# Reshaping a minibinder on an IclR-type helix-turn-helix domain

The surface this binder covers is rich in arginine and spans a helix, neighbouring strands and loops. It belongs to an HTH iclR-type domain-containing protein from a Chloroflexota bacterium, and the binder is a 94-residue helical miniprotein.

Target: MPLKYAEQVLGALGPGERRSASEISAELGLPLRPVYRTLTALYSQRLVNRDVSRGRRPALWWRPDVR

Starting binder: QSAAAAEDADAEMIVNLSENTARLLADPTVSSGEFRRQLRVLRRGVRRFKRRFRRRLRAGELSSEAIKDNLEDIVMMRRQIRRVRRRIRRLEAQ

Here is the predicted structure of the unmutated complex.
């Protein structure tokens, strides 16, 4: 199945930005659950990176550097 | 509690369960006992989520798109259960 929100979610991650799923959801005006599913799918496709949650800090997501 | 607040609580639960599971799987020092505790948490979360989903479905509160989203969440949580079970088997076979 195609990822319905993939382009929007990628667009919410500008160069050098690390954002939580909640921050991306708020910026796009999209529900948190489909944003989180989209991020997880993009991660499995190596289109985003993830730093897993720590303590009260949520997981952070970012686009890989292009060289 | 309003429908919007209940949806936010489900979203928070699903995301928290998923992030906690990813954190444990990424940490090589986590014991099989800790994974067994997380497995119980995941199974309880899936049961609770499915109960709420069925209640809303009976009440006619879900669009066909929302039904699809809830089913995809269940698939995601079941995958996490499988990953944790595989890790437990690997750790206890040592």
């Amino acid at each position: 199945m195609p990822l319905k929100y993939a382009e929007q979610v990628l667009g919410a991650l500008g160069p050098g930005e690390r954002r939580s799923a909640s921050e991306i959801s708020a910026e796009l005006g999209l529900p948190l659950r489909p944003v989180y599913r989209t991020l997880t799918a993009l991660y499995s496709q190596r289109l985003v990176n993830r730093d897993v949650s720590r303590g009260r800090r949520p997981a952070l997501w970012w686009r890989p550097d292009v060289r | 509690q309003s429908a919007a607040a209940a949806e936010d609580a489900d979203a928070e639960m699903i995301v928290n369960l998923s992030e906690n599971t990813a954190r444990l799987l990424a940490d090589p020092t986590v014991s099989s006992g800790e994974f067994r505790r997380q497995l119980r948490v995941l199974r309880r979360g899936v049961r609770r989520f499915k109960r709420r989903f069925r209640r809303r479905l009976r009440a006619g509160e879900l669009s066909s798109e929302a039904i699809k989203d809830n089913l995809e969440d269940i698939v995601m949580m079941r995958r996490q259960i499988r990953r944790v079970r595989r890790r437990i088997r690997r750790l206890e076979a040592q």

All structures and binding outcomes here are computational predictions, not assay results. Each variant is built from, and compared with, the best design so far. Changes are always in the binder, and target residues are labelled as such.

## Variant 1

Q: In helix 1, E19 touches target Y36 and S53 and hydrogen-bonds to the target A59 backbone. In helix 3, E72 forms a salt bridge with target R37. What does E19F/E72K do?

A: Predicted affinity falls, and no reliable binding mode emerges. Trading acids for a ring and a positive charge probably suits this basic surface poorly.

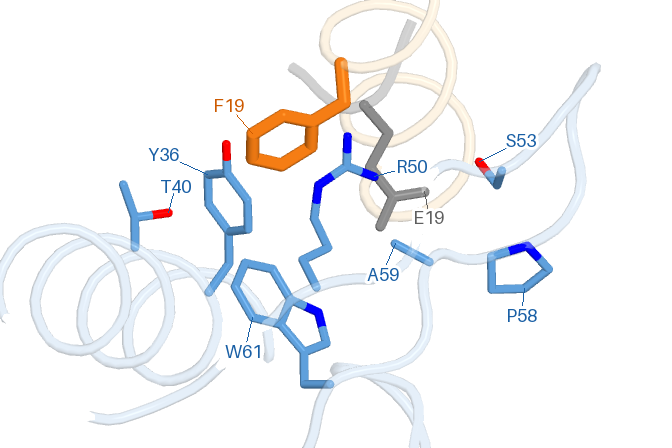
E19F near target Y36, S53 and A59, with the old side chain gray, the new one orange and target residues blue. The close-ups each come from a single predicted structure, whose polar contacts are dashed; a bond that most other predictions lack is treated as absent in the text.

## Variant 2

Q: F49 in helix 2 rests against target R33, while D69 in helix 3 pairs with target R37. How does F49M/D69R fare?

A: It underperforms in silico, with its placement uncertain. Arginine facing arginine could turn attraction into repulsion.

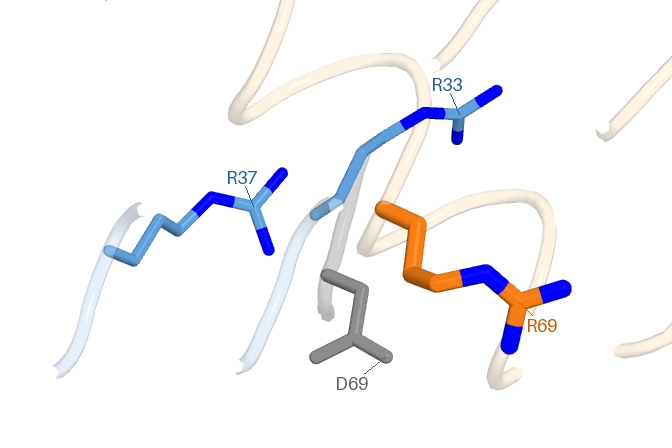
D69R beside target R33 and R37.

## Variant 3

Q: E19 reaches the target A59 backbone, and nearby A22 only grazes target R50 and V52. What follows from E19Q/A22H?

A: The pair is predicted to be harmful and yields no dependable complex. Lost charge or an ill-fitting histidine could be responsible.

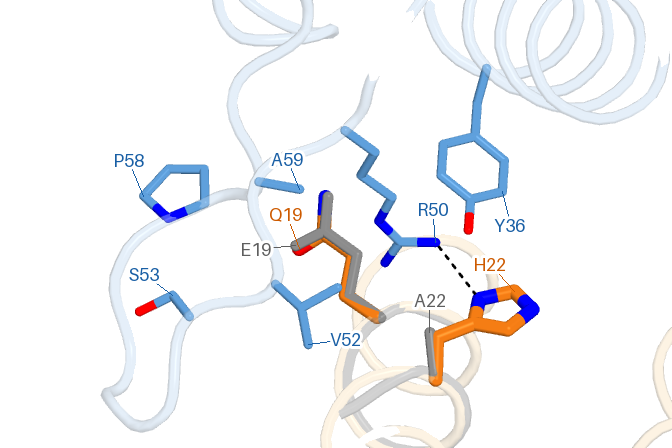
E19Q/A22H near target Y36, R50, V52 and A59.

## Variant 4

Q: In helix 1, N20 has no lasting partner and R23 brushes target V52 and S53. Does N20W/R23Y matter?

A: It is predicted to be harmless, but no better, and is not kept. W20 meets target G55, while Y23 touches target V52 and hydrogen-bonds to target R54. Added contacts need not add up to a gain.

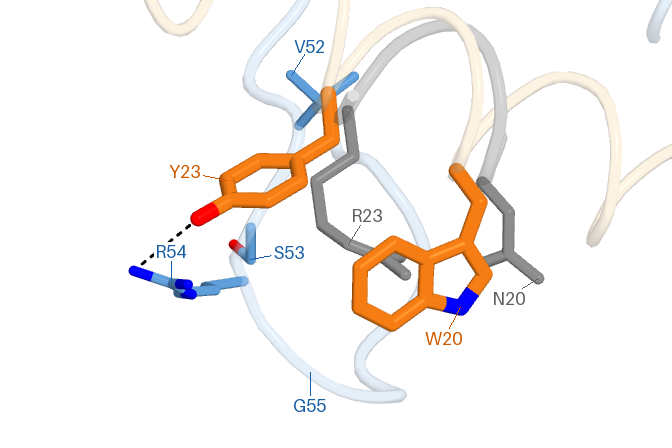
N20W/R23Y along target V52, S53, R54 and G55.

## Variant 5

Q: E19 lies against target Y36, S53 and A59, and A22 hardly reaches target R50. What about E19D/A22L?

A: Predicted affinity rises sharply, making this the best design so far. D19 hydrogen-bonds to target Y36 and pairs with target R50, which L22 also touches. Binder S18 gains a hydrogen bond to target Y36. Leucine may fill space that alanine left empty, though neither change is tested alone.

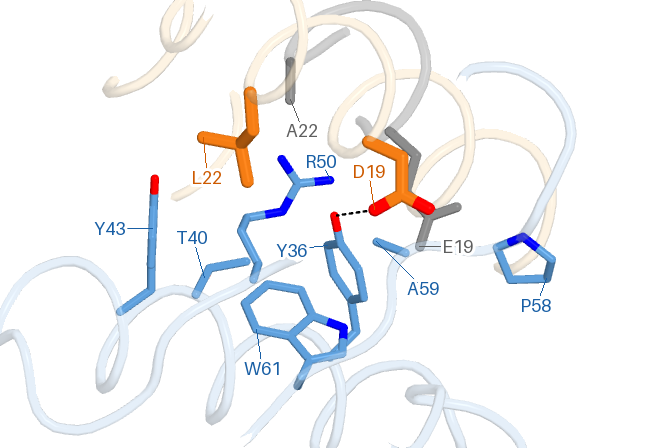
E19D/A22L beside target Y36 and R50.

## Variant 6

Q: D69 pairs with target R37, and D73, a turn along helix 3, with target R33 and R37. What happens with D69I/D73M?

A: It underperforms badly in silico and has no convincing docked position. Hydrophobic replacements presumably leave these arginines without charge partners.

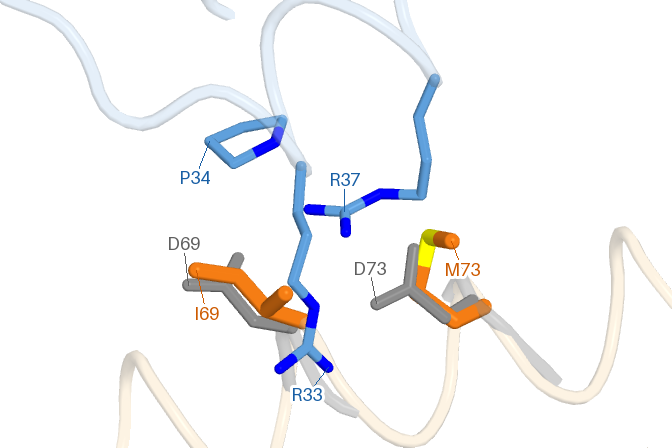
D69I/D73M, overlaid on the earlier design's pose, near target R33 and R37.

## Variant 7

Q: V15 in helix 1 nestles against target L32 and Y36, and L22 against target R50. How does V15F/L22V compare?

A: Predicted affinity falls steeply, and the binding mode becomes unclear. Phenylalanine may crowd its site, or valine may be too short.

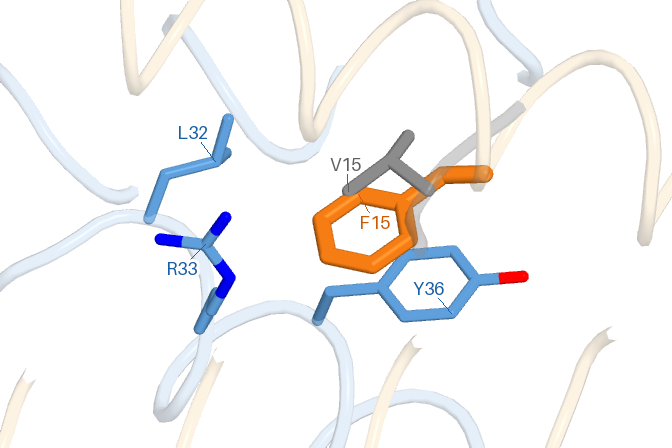
V15F among target L32, R33 and Y36.

## Variant 8

Q: D19 bonds with target Y36 and R50, and D73 with target R33 and R37. What does D19E/D73S bring?

A: It is predicted to be very harmful, leaving no trustworthy arrangement. Glutamate preserves the charge at 19, so the acid lost at 73 is the likelier cause.

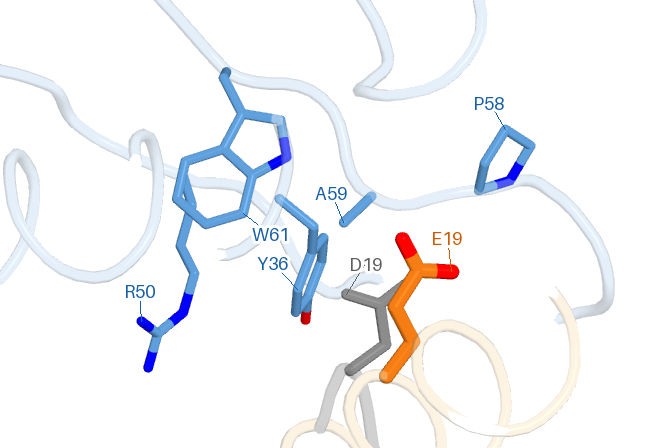
D19E near target Y36, R50 and A59.

## Variant 9

Q: E65 in helix 3 forms a salt bridge with target K4, and D73 engages target R33 and R37. How does E65K/D73E do?

A: It underperforms by a wide margin in silico, without a settled position. K65 may repel target K4, or the longer acid at 73 may fit poorly.

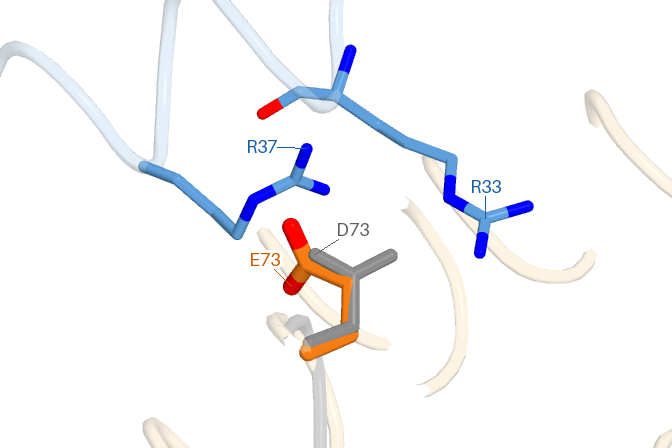
D73E, overlaid on the earlier design's pose, beside target R33 and R37.

## Variant 10

Q: Early in helix 1, E7 pairs with target R33, which A11 also touches. What comes of E7T/A11F?

A: Predicted affinity falls. F11 reaches target L32, R33 and Y36, but T7 loses the salt bridge, and binder S18 and D19 lose packing against target Y36. The ring may be nudging the helix aside.

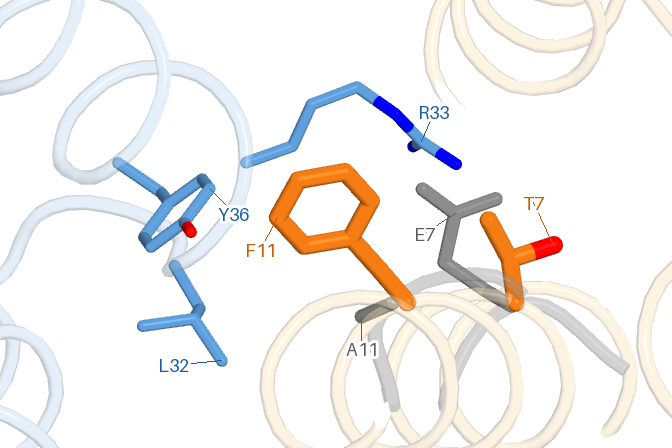
E7T/A11F near target L32, R33 and Y36.

## Variant 11

Q: D69 and E72 each form a salt bridge with target R37. What is the effect of D69M/E72L?

A: The pair is predicted to be strongly harmful. M69 touches target P34 and L72 touches target R37, but nonpolar contact apparently cannot replace the charge pairing.

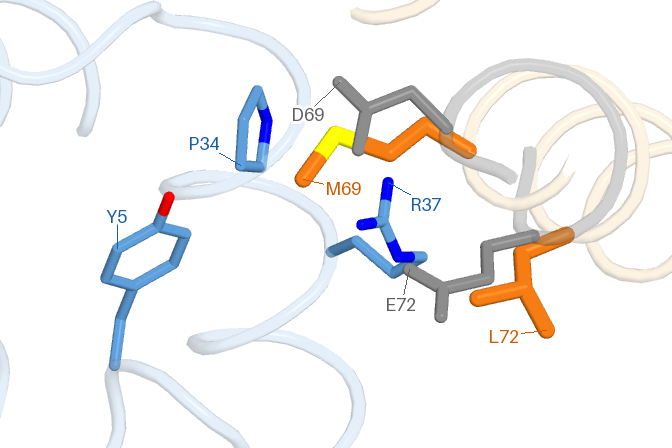
D69M/E72L near target P34 and R37.

## Variant 12

Q: R23 now leans on target R54, and E72 pairs with target R37. Where does R23S/E72A lead?

A: It outperforms in silico and is carried forward. S23 hydrogen-bonds to the backbone of target V52 and R54, and A72 still touches target R37. Binder D19 trades its link to target R50 for one to target A59. Serine may approach the loop without arginine's repulsion, and the acid at 72 appears dispensable.

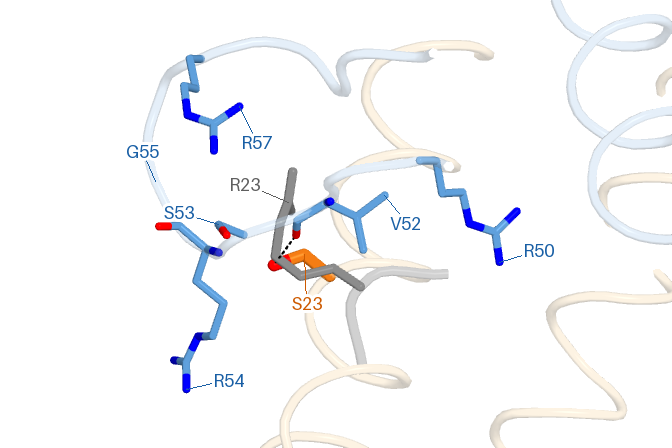
R23S beside target V52, S53 and R54.

## Variant 13

Q: L22 contacts target R50 and V52, while V30, in the loop after helix 1, contacts target R54. What does L22F/V30I do?

A: Predicted affinity falls. F22 exchanges target V52 for target T40 and Y43, while I30 and binder D27 lose packing against target R54. The larger residues may disturb the fit along the target loop.

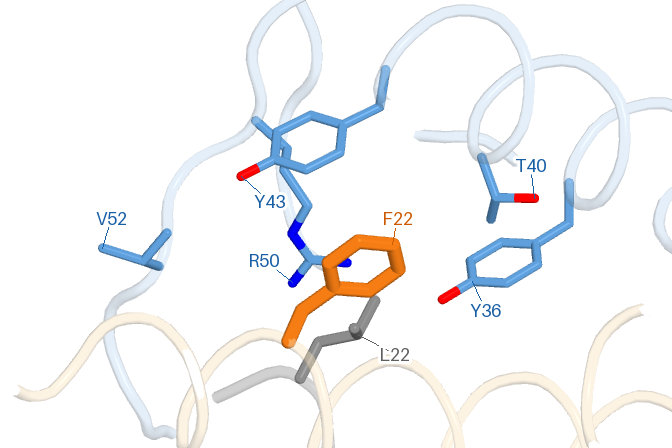
L22F among target T40, Y43, R50 and V52.

## Variant 14

Q: E34 in helix 2 pairs with target R54, and M76 in helix 3 touches target Y36. How does E34I/M76F fare?

A: It is predicted to be harmful. F76 extends to target R37 and T40, but I34 finds no stable partner. The lost salt bridge may outweigh the added packing.

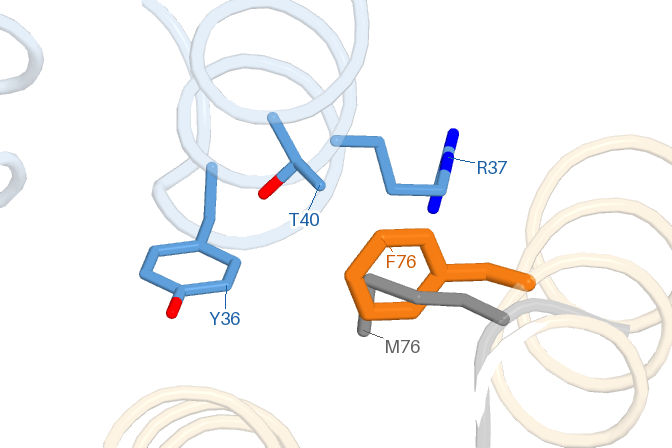
M76F against target Y36, R37 and T40.

## Variant 15

Q: A26, at the end of helix 1, skims target V52, and D69 bonds with target R37. What about A26M/D69W?

A: Predicted affinity falls a long way. M26 meets target V52 and W69 covers target P34 and R37, but the salt bridges from binder positions 69 and 65 vanish. Losing D69 is again the likely cost.

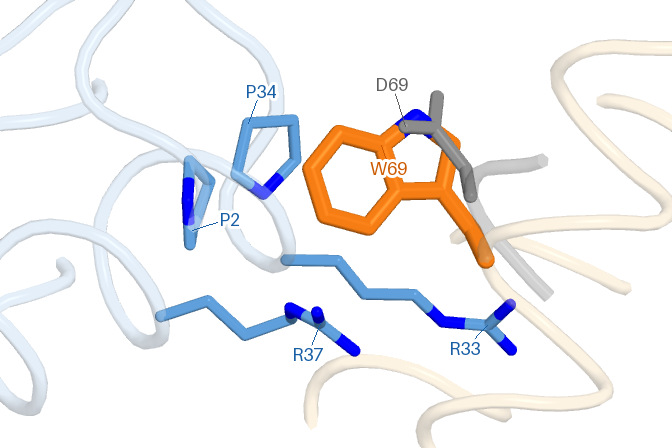
D69W near target P34 and R37.

## Variant 16

Q: I14 in helix 1 lies against target R33, and N20 lacks a regular contact. What follows from I14W/N20E?

A: The pair is predicted to be helpful and joins the best design so far. W14 still touches target R33 and E20 remains unpartnered, so the contacts explain little. An aromatic face against arginine, or extra negative charge, might contribute.

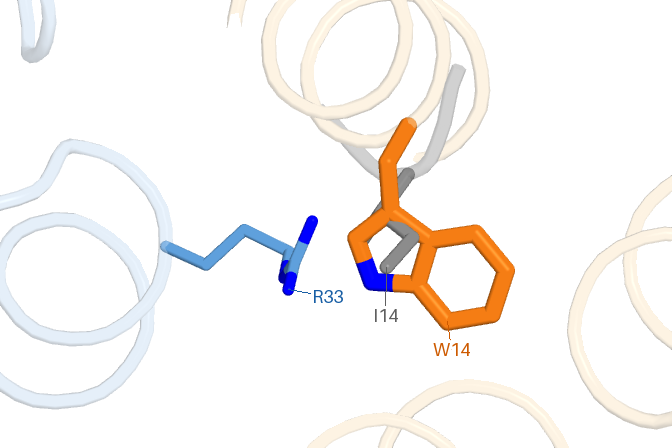
I14W beside target R33.

## Variant 17

Q: A11 touches target L32 and R33, and S18 hydrogen-bonds to target Y36. How does A11L/S18N compare?

A: It underperforms severely in silico. L11 loses target L32, N18 loses the hydrogen bond, and binder E7 no longer pairs with target R33. This face of helix 1 may have little room for larger residues.

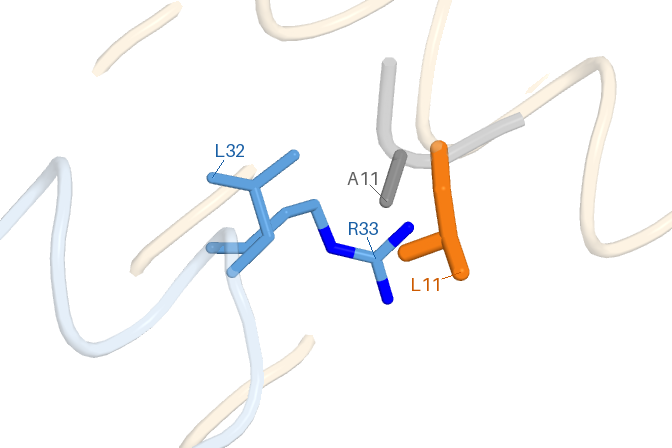
A11L near target L32 and R33.

## Variant 18

Q: A11 sits against target L32 and R33, while D19 hydrogen-bonds to target Y36 and the target A59 backbone. What does A11S/D19E do?

A: Predicted affinity rises, and both changes are kept. S11 adds a hydrogen bond to target R33, plausibly because it is polar yet small. E19 keeps the bond to target A59 but drops the one to target Y36, and binder M76 gains target R37 and T40. Glutamate's acceptance here also points to D73S as the problem in variant 8.

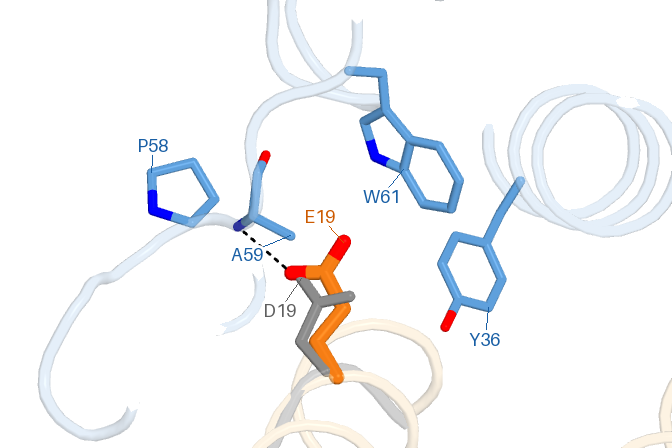
D19E beside target Y36 and A59.

## What this target wants

Variant 18 is the best design overall, with a confidently modelled interface and far higher predicted affinity than the start. Its net changes are A11S/I14W/N20E/A22L/R23S/E72A.

Final binder: QSAAAAEDADSEMWVNLSEETLSLLADPTVSSGEFRRQLRVLRRGVRRFKRRFRRRLRAGELSSEAIKDNLADIVMMRRQIRRVRRRIRRLEAQ

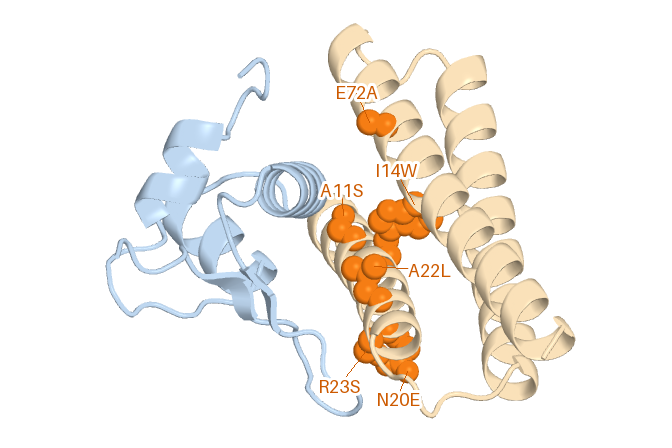
The final complex, with the target pale blue, the binder pale orange and side chains that differ from the start as orange spheres.

Because changes came in pairs, individual preferences are inferred. The predictions favor aspartates at binder positions 69 and 73, facing target R37 and R33, since every variant replacing either fared worse. They also favor keeping E7, E34 and E65 opposite target R33, R54 and K4, whereas alanine suffices at 72.

Along helix 1, the modelled preference is for a close fit: a small residue such as serine at 11, tryptophan at 14 against target R33, and V15, S18 and either acid at 19 around target Y36, supported by M76 from helix 3. Leucine at 22 and serine at 23 suit the stretch from target R50 to R54.

The predictions argue against positive charges facing the target's basic residues, hydrophobic substitutes for the key acids, and extra bulk at 11, 15 or 18 or beyond leucine at 22.